# Binder replacements against a TNase-like domain-containing protein

The target is a TNase-like domain-containing protein from Bacteria candidate phyla.

Target sequence: MVSLVRYATPLLLLAVVASTWAAERPAHPALDGTVVRVVDGDTIVVRIGARVERVRYIGVNTPEVHHPTRGEEPGGREASEVNRQLVEGRRVRLELDLQERDRYRRLLAYVWVGELMVNAELVGRGYAQVMTVPPNVRYQELFLKLQREARDAGRGLWKRA

Starting minibinder: MTKEELKEQLRKAIANKDDEALDALADVINDDPEFDGGRVELIVIIADAQFPIVPPEEAFERIEKALS

Predicted structure:
């Protein structure tokens, strides 16, 4: 499997030192790709070598943006725009968990841009809610902590709730 | 599958909002070298057709309710 060392090779350099300590646990599978489309706040399309994968963010859920008959859920456009600013056109590292695909054959991932985990960032900014689906629970505790902080601070969508 | 067959099946699945067919067609597109040249755009078309309309979690809830 691809280790965290590979994701530390960008010019964000100082994370390389920490990669040896991360090896205490087995590395989860990871894939490198380029984001070619942001669909909404928790779904992107990524080119990975010859394959093009629909990728669903593990552990989080954002409001729906566009529906021809139901319209937009409150905050869906904002969440989608934040996601776009974080990932559009960028190289990403897709960290997989125990269940690698959902029943719709989408790739399930924690998505990294350099040292930034996009799933966590969306929760911490208040644009995604935690949605844990076993067995993919590796960062559940982190996401719950970030959600509490975002809610207590009135960030993002929490300032209107 | 030929390109003409793929076009017809995509059109039908999109018109009918048939996500299961779209999911299967995404696999066909990724698995067949015939579609390498258009793979990115075809998968983006599928993703755009599926997710701006109904998130998978909501579709699952609707299916569960309909079968209860």
């Amino acid at each position: 499997m691809v280790s965290l060392v590979r994701y530390a090779t960008p010019l964000l350099l100082l994370a390389v030192v920490a990669s040896t300590w991360a090896a205490e646990r087995p590395a989860h599978p990871a894939l490198d790709g380029t984001v070619v489309r942001v669909v909404d706040g928790d779904t992107i399309v990524v080119r990975i070598g010859a394959r093009v994968e629909r990728v669903r963010y593990i552990g989080v859920n954002t409001p729906e943006v566009h529906h021809p008959t139901r319209g937009e859920e409150p905050g869906g456009r904002e969440a989608s725009e934040v996601n776009r600013q974080l990932v559009e056109g960028r190289r990403v590292r897709l960290e997989l968990d125990l269940q690698e695909r959902d029943r719709y054959r989408r790739l399930l991932a924690y998505v990294w841009v350099g040292e930034l985990m996009v799933n966590a960032e969306l929760v911490g900014r208040g644009y995604a809610q935690v949605m844990t689906v076993p067995p993919n629970v590796r960062y559940q505790e982190l996401f719950l902590k970030l959600q509490r902080e975002a809610r207590d601070a009135g960030r993002g969508l929490w300032k209107r709730a | 599958m030929t390109k003409e067959e793929l076009k017809e099946q995509l059109r039908k699945a999109i018109a009918n909002k048939d996500d299961e067919a779209l999911d299967a067609l995404a696999d066909v597109i990724n698995d067949d070298p015939e579609f390498d040249g258009g793979r990115v755009e075809l998968i983006v078309i599928i993703a755009d057709a599926q997710f701006p309309i109904v998130p998978p979690e909501e579709a699952f809830e609707r299916i569960e309710k309909a079968l209860s």

All structures and binding effects are computed predictions, untested by experiment.

## R to H at position 39, R to M at position 62

Binder R39 hydrogen-bonds to the backbone of target A50 and lies against target V52, while binder R62 has no stable contact. Against the starting design, the first reference, predicted affinity falls sharply. The variant cannot be placed reliably. Histidine may be too short to reach A50, although the two replacements are not separated.

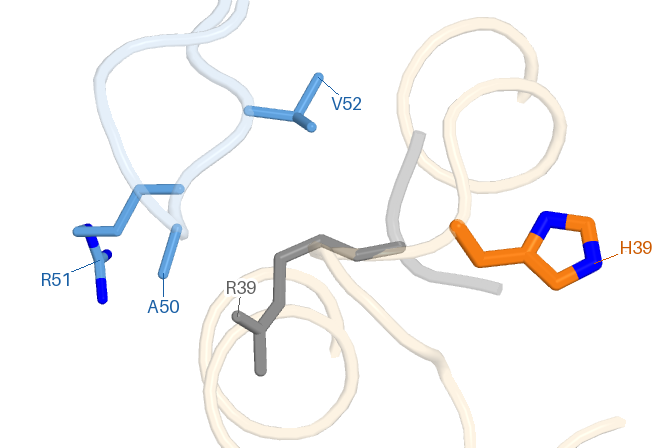
R to H at position 39 near target A50, R51 and V52, with the old side chain gray, the new one orange and target residues blue. Each close-up shows one of several predicted models, with close polar atoms joined by dashes; only those that persist from model to model count as bonds in the text.

## N to D at position 30

Binder N30, in helix 2, rests on target R51 and hydrogen-bonds to the target's V52 backbone. Predicted binding is much weaker with aspartate, and no dependable pose emerges. Aspartate is similar in size but cannot donate a side-chain hydrogen bond, which this site probably needs.

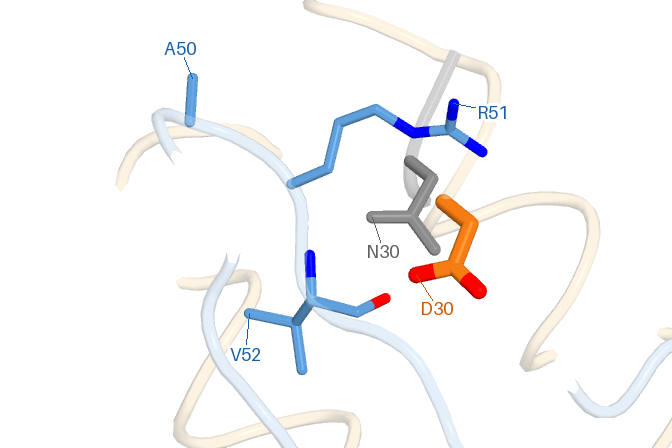
N to D at position 30, with target A50, R51 and V52.

## R to F at position 39, I to F at position 43

Binder R39 and I43 both contact target V52 from helix 3. The pair is predicted to impair binding severely, leaving the pose uncertain. Two rings may crowd V52, and phenylalanine cannot reproduce arginine's hydrogen bond.

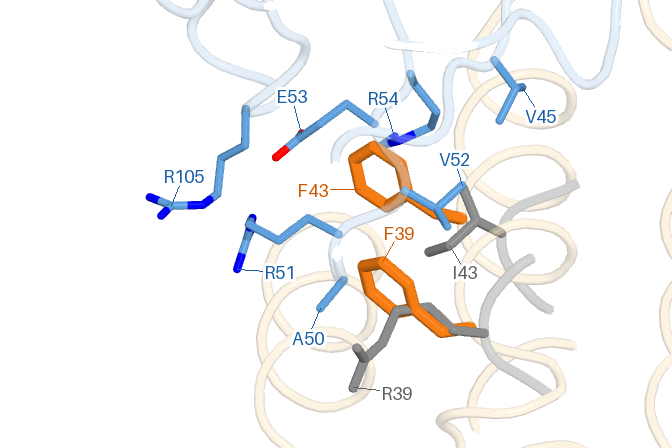
R to F at position 39 and I to F at position 43, overlaid on the reference pose near target V52 and R54.

## R to D at position 62

Binder R62, in helix 4, makes no lasting target contact. Predicted affinity is essentially unchanged. Aspartate also stays clear of the target, which likely explains why the charge reversal is tolerated.

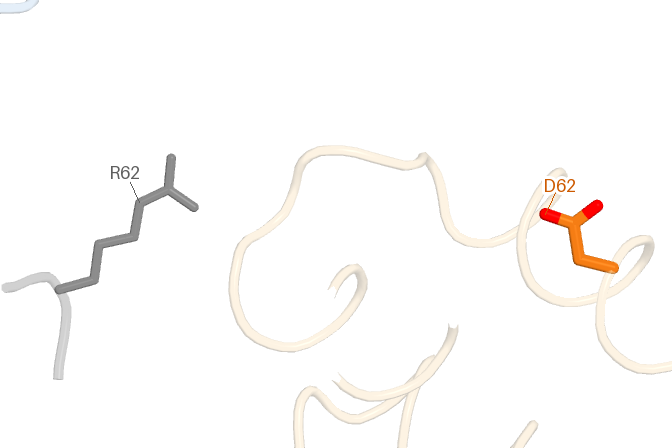
R to D at position 62, with no target residue near enough to draw.

## V to A at position 40, I to L at position 43

Binder V40 touches target V36 and V52, and binder I43 also meets V52. Predicted affinity drops steeply, and the model finds no reliable placement. Shrinking one side chain and reshaping the other may loosen this hydrophobic cluster.

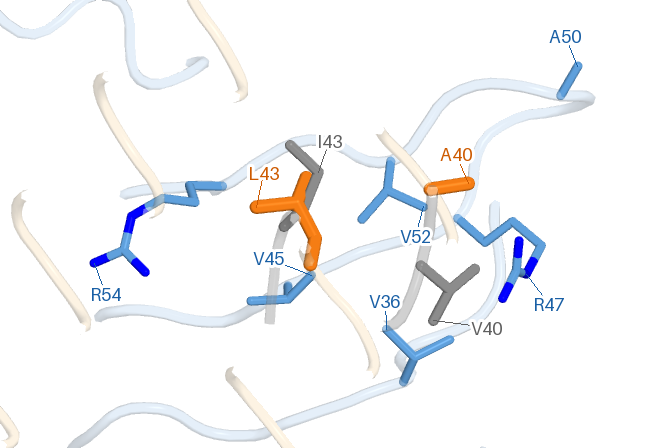
V to A at position 40 and I to L at position 43, with target V36, V45 and V52.

## P to R at position 52

Binder P52 sits in a loop against target H66. Predicted binding is much stronger, and this variant becomes the reference. Arginine only grazes H66, so its contacts do not explain the gain. Removing proline's backbone constraint may let the loop settle more favorably.

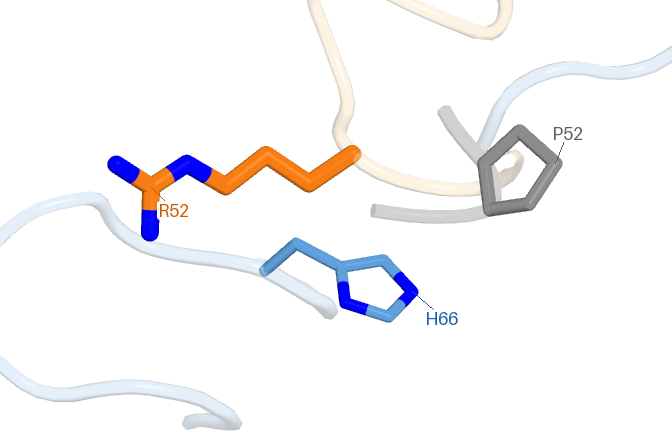
P to R at position 52, with target H66.

## F to H at position 51, F to Y at position 60

Binder F51 lies against target V39, D40 and T43, while binder F60 has no persistent contact. The pair is predicted to improve binding, and both replacements enter the reference. H51 retains the packing on V39 and T43 and hydrogen-bonds to D40. A polar ring plausibly suits this partly acidic patch, though a contribution from binder Y60, still off the interface, cannot be excluded.

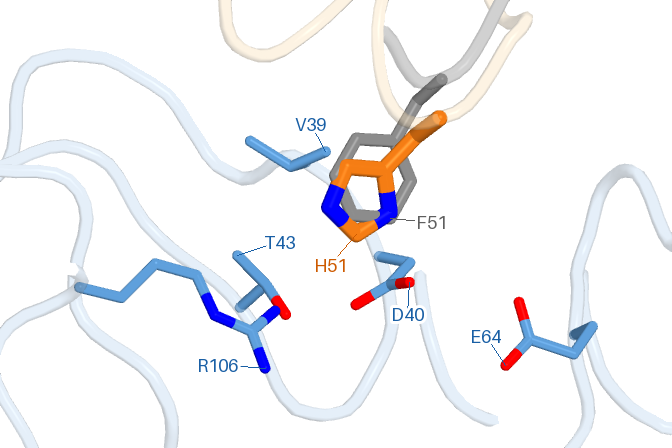
F to H at position 51, with target V39, D40, T43 and R106.

## I to V at position 43

Binder I43 packs against target V52. Predicted binding stays about level, so isoleucine remains. Valine preserves the contact, suggesting that either beta-branched side chain fits.

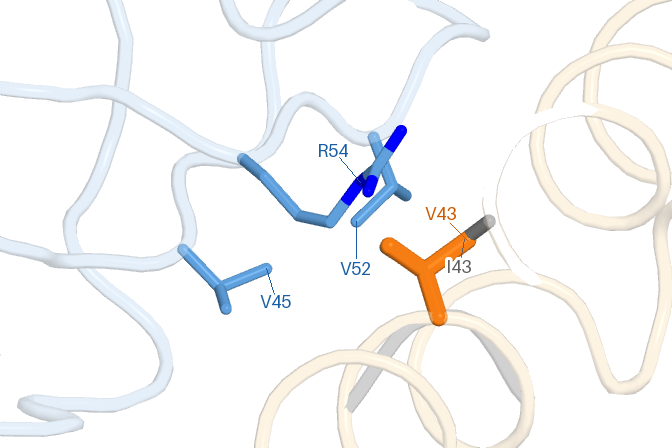
I to V at position 43, with target V45, V52 and R54.

## D to E at position 27

Binder D27 forms a salt bridge with target R105. Predicted affinity barely moves, and the reference is kept. Glutamate still touches R105 but pairs with target R51 and approaches the like-charged target E53. One salt bridge appears to be traded for another.

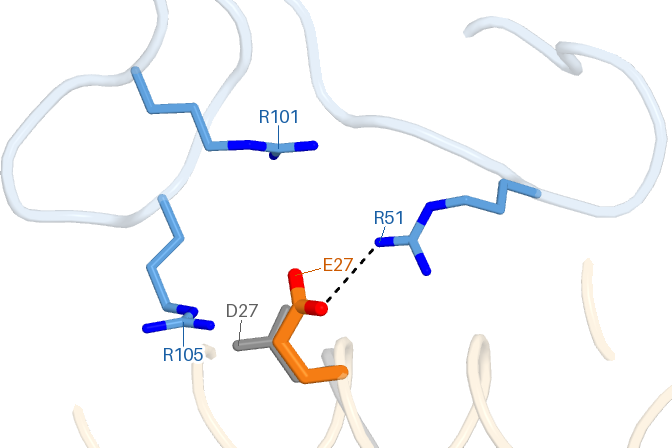
D to E at position 27, with target R51, R101 and R105.

## A to M at position 47, D to Y at position 48

Binder A47 rests on target R54, and binder D48 forms a salt bridge with target R37. Together the replacements are predicted to impair binding greatly. M47 adds contacts with target V39, T43 and V45, but Y48 merely brushes target R37 and V39. Binder H51 loses target D40 and T43, and binder D23 loses target Y104. The extra packing probably cannot offset the missing salt bridge and disturbed contacts.

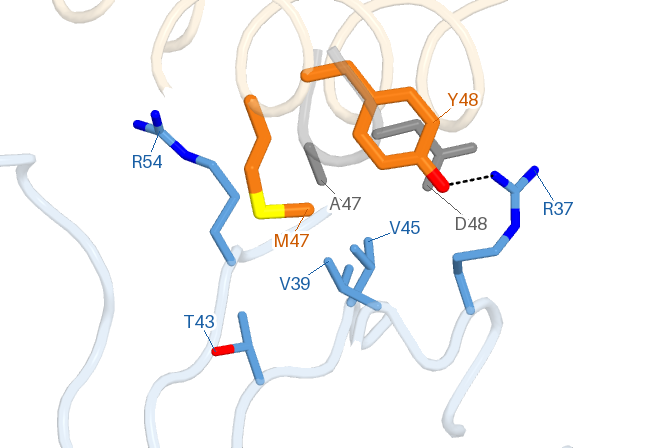
A to M at position 47 and D to Y at position 48, with target R37, V39 and R54.

## A to Y at position 26

Binder A26 lightly touches target R54. With tyrosine, predicted affinity falls markedly. Y26 packs against target E53 and R54 and hydrogen-bonds to E53 and the target's V52 backbone, while the backbone of binder D23 gains a hydrogen bond to target R105. These added contacts leave the loss unexplained, although the bulky ring may strain the fit.

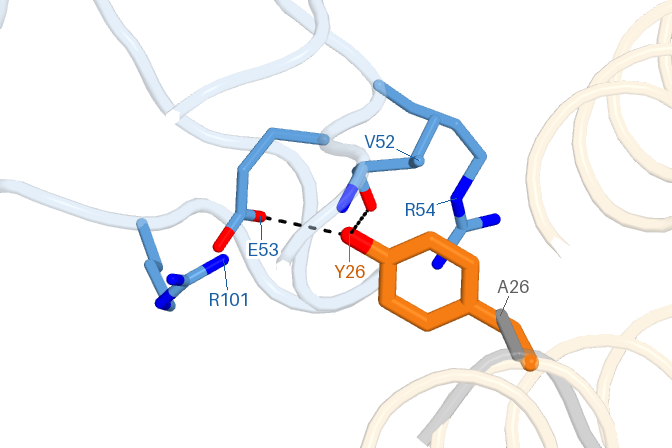
A to Y at position 26, with target V52, E53 and R54.

## A to M at position 47, H to T at position 51

Binder A47 contacts target R54, while binder H51 packs on target V39 and T43 and hydrogen-bonds to target D40. Predicted binding is far weaker. M47 reaches V39 as well as R54, but T51 only skims target H66, and binder I53 loses V39. Either the missing ring or methionine's bulk could be responsible.

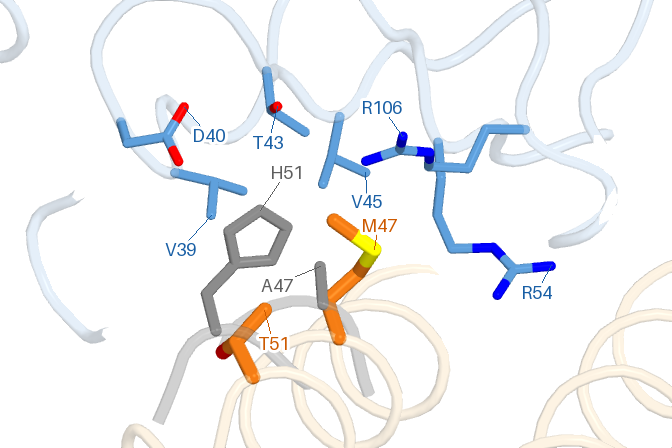
A to M at position 47 and H to T at position 51, with target V39, D40, T43 and R54.

## R to L at position 52

Binder R52 lies against target H66 in the reference model. Predicted affinity holds roughly steady, and arginine stays. Leucine contacts target P68 instead, suggesting that positive charge is unnecessary here.

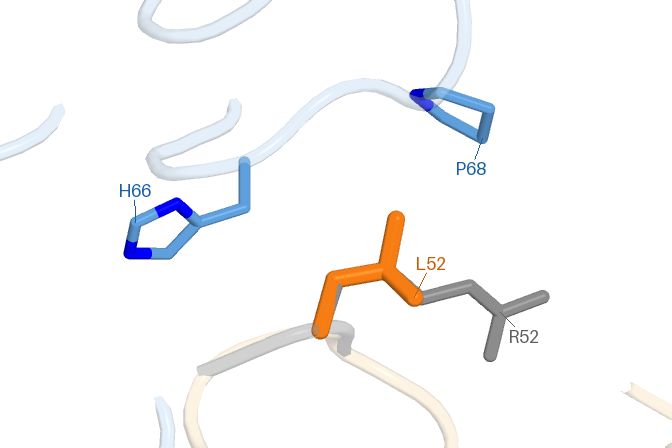
R to L at position 52, with target H66 and P68.

## D to G at position 23

Binder D23 forms a salt bridge with target R54 and touches target Y104 and R105. Predicted affinity rises, making this variant the reference. Glycine hardly contacts those residues, but binder D19 and E20 now pack on Y104, and E20 forms a salt bridge with target R103. Removing the side chain may let this part of helix 2 approach the target loop.

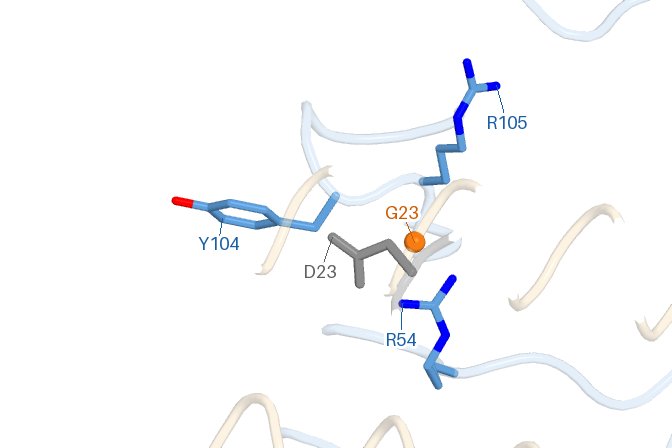
D to G at position 23, with target R54, Y104 and R105.

## A to E at position 24

Binder A24 is in marginal contact with target R105. Predicted binding is comparable, so the replacement is not retained. Glutamate lies against R105 without forming a salt bridge, which may be why it adds little.

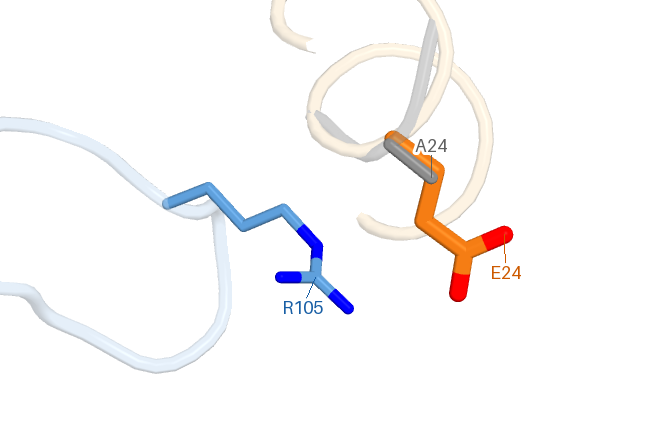
A to E at position 24, with target R105.

## R to Y at position 52

Binder R52 makes slight contact with target H66. Predicted affinity is much the same, and the reference stands. Like leucine, tyrosine rests on target P68. Three dissimilar residues perform alike, supporting the inference that the earlier gain comes from removing proline.

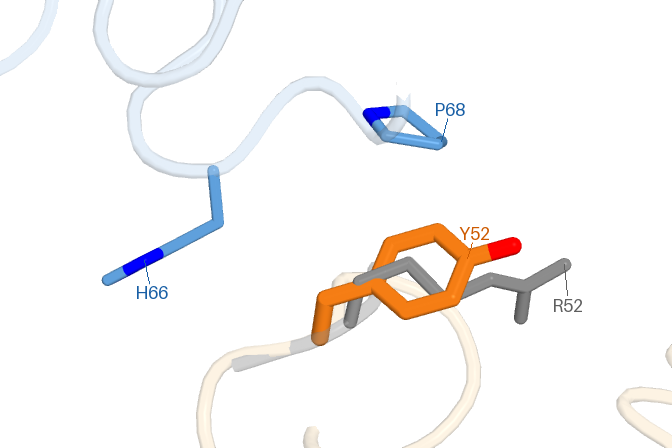
R to Y at position 52, with target H66 and P68.

## N to G at position 30, A to L at position 47

Binder N30 contacts target R51 and the V52 backbone, and binder A47 meets target R54. The combination is predicted to impair binding substantially. G30 hydrogen-bonds to V52 through its own backbone, and L47 touches target R54 and R106. Binder A26 and D27 also engage R54, but binder E20 loses target R103 and Y104. Binder R39 leaves V52 and nears the like-charged target R47. The interface appears to shift unfavorably, through either replacement or both.

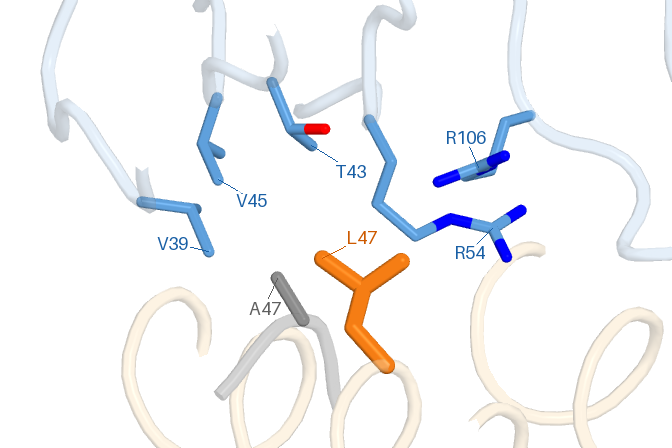
A to L at position 47, with target V39, R54 and R106.

## G to A at position 23, N to L at position 30

Binder G23 sits just within reach of target R54, Y104 and R105, while binder N30 hydrogen-bonds to the target's V52 backbone. Predicted binding is considerably weaker, with no trustworthy pose. Leucine lacks asparagine's hydrogen-bonding amide, and alanine may obstruct the approach of helix 2, but their effects are not separated.

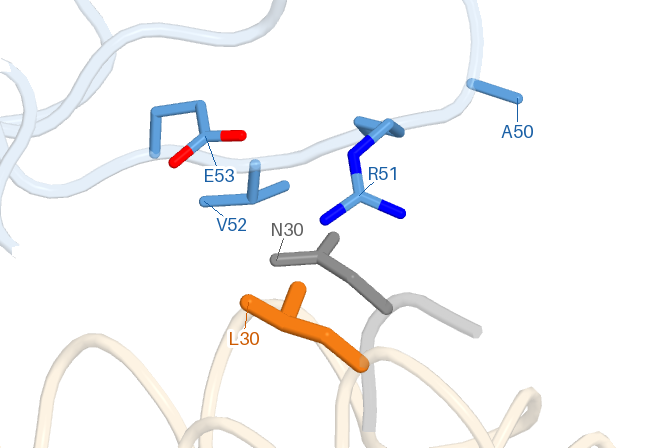
N to L at position 30, with target R51, V52 and E53.

## Final design and target preferences

The best design carries D to G at position 23, F to H at position 51, P to R at position 52 and F to Y at position 60. Its modeled interface is confident, and predicted binding is much stronger than at the start.

Final sequence: MTKEELKEQLRKAIANKDDEALGALADVINDDPEFDGGRVELIVIIADAQHRIVPPEEAYERIEKALS

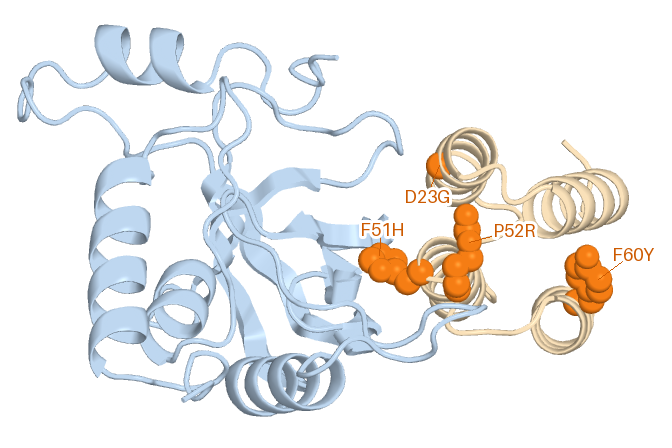
The final complex, with the target pale blue, the binder pale orange and the replaced side chains as orange spheres.

The predictions favor acidic binder residues facing the target's arginines: E20 with R103, aspartate or glutamate at position 27 with R105 or R51, D31 with R51, and D48 with R37. They also favor hydrogen-bonding side chains, with binder N30 and R39 reaching the target's V52 and A50 backbone, Q50 reaching target R54, and H51 reaching target D40 and R106.

Compact hydrophobic residues suit the patch around target V36 and V52, with valine at binder position 40 and isoleucine or valine at 43. Glycine is preferred to aspartate at binder position 23, and arginine, leucine and tyrosine serve equally at 52.

The predictions disfavor proline at binder position 52, aspartate at 30 and tyrosine at 26. Every variant that enlarges binder A47 or replaces R39 also fares poorly, though always alongside a second replacement. Additional contacts alone do not ensure stronger predicted binding.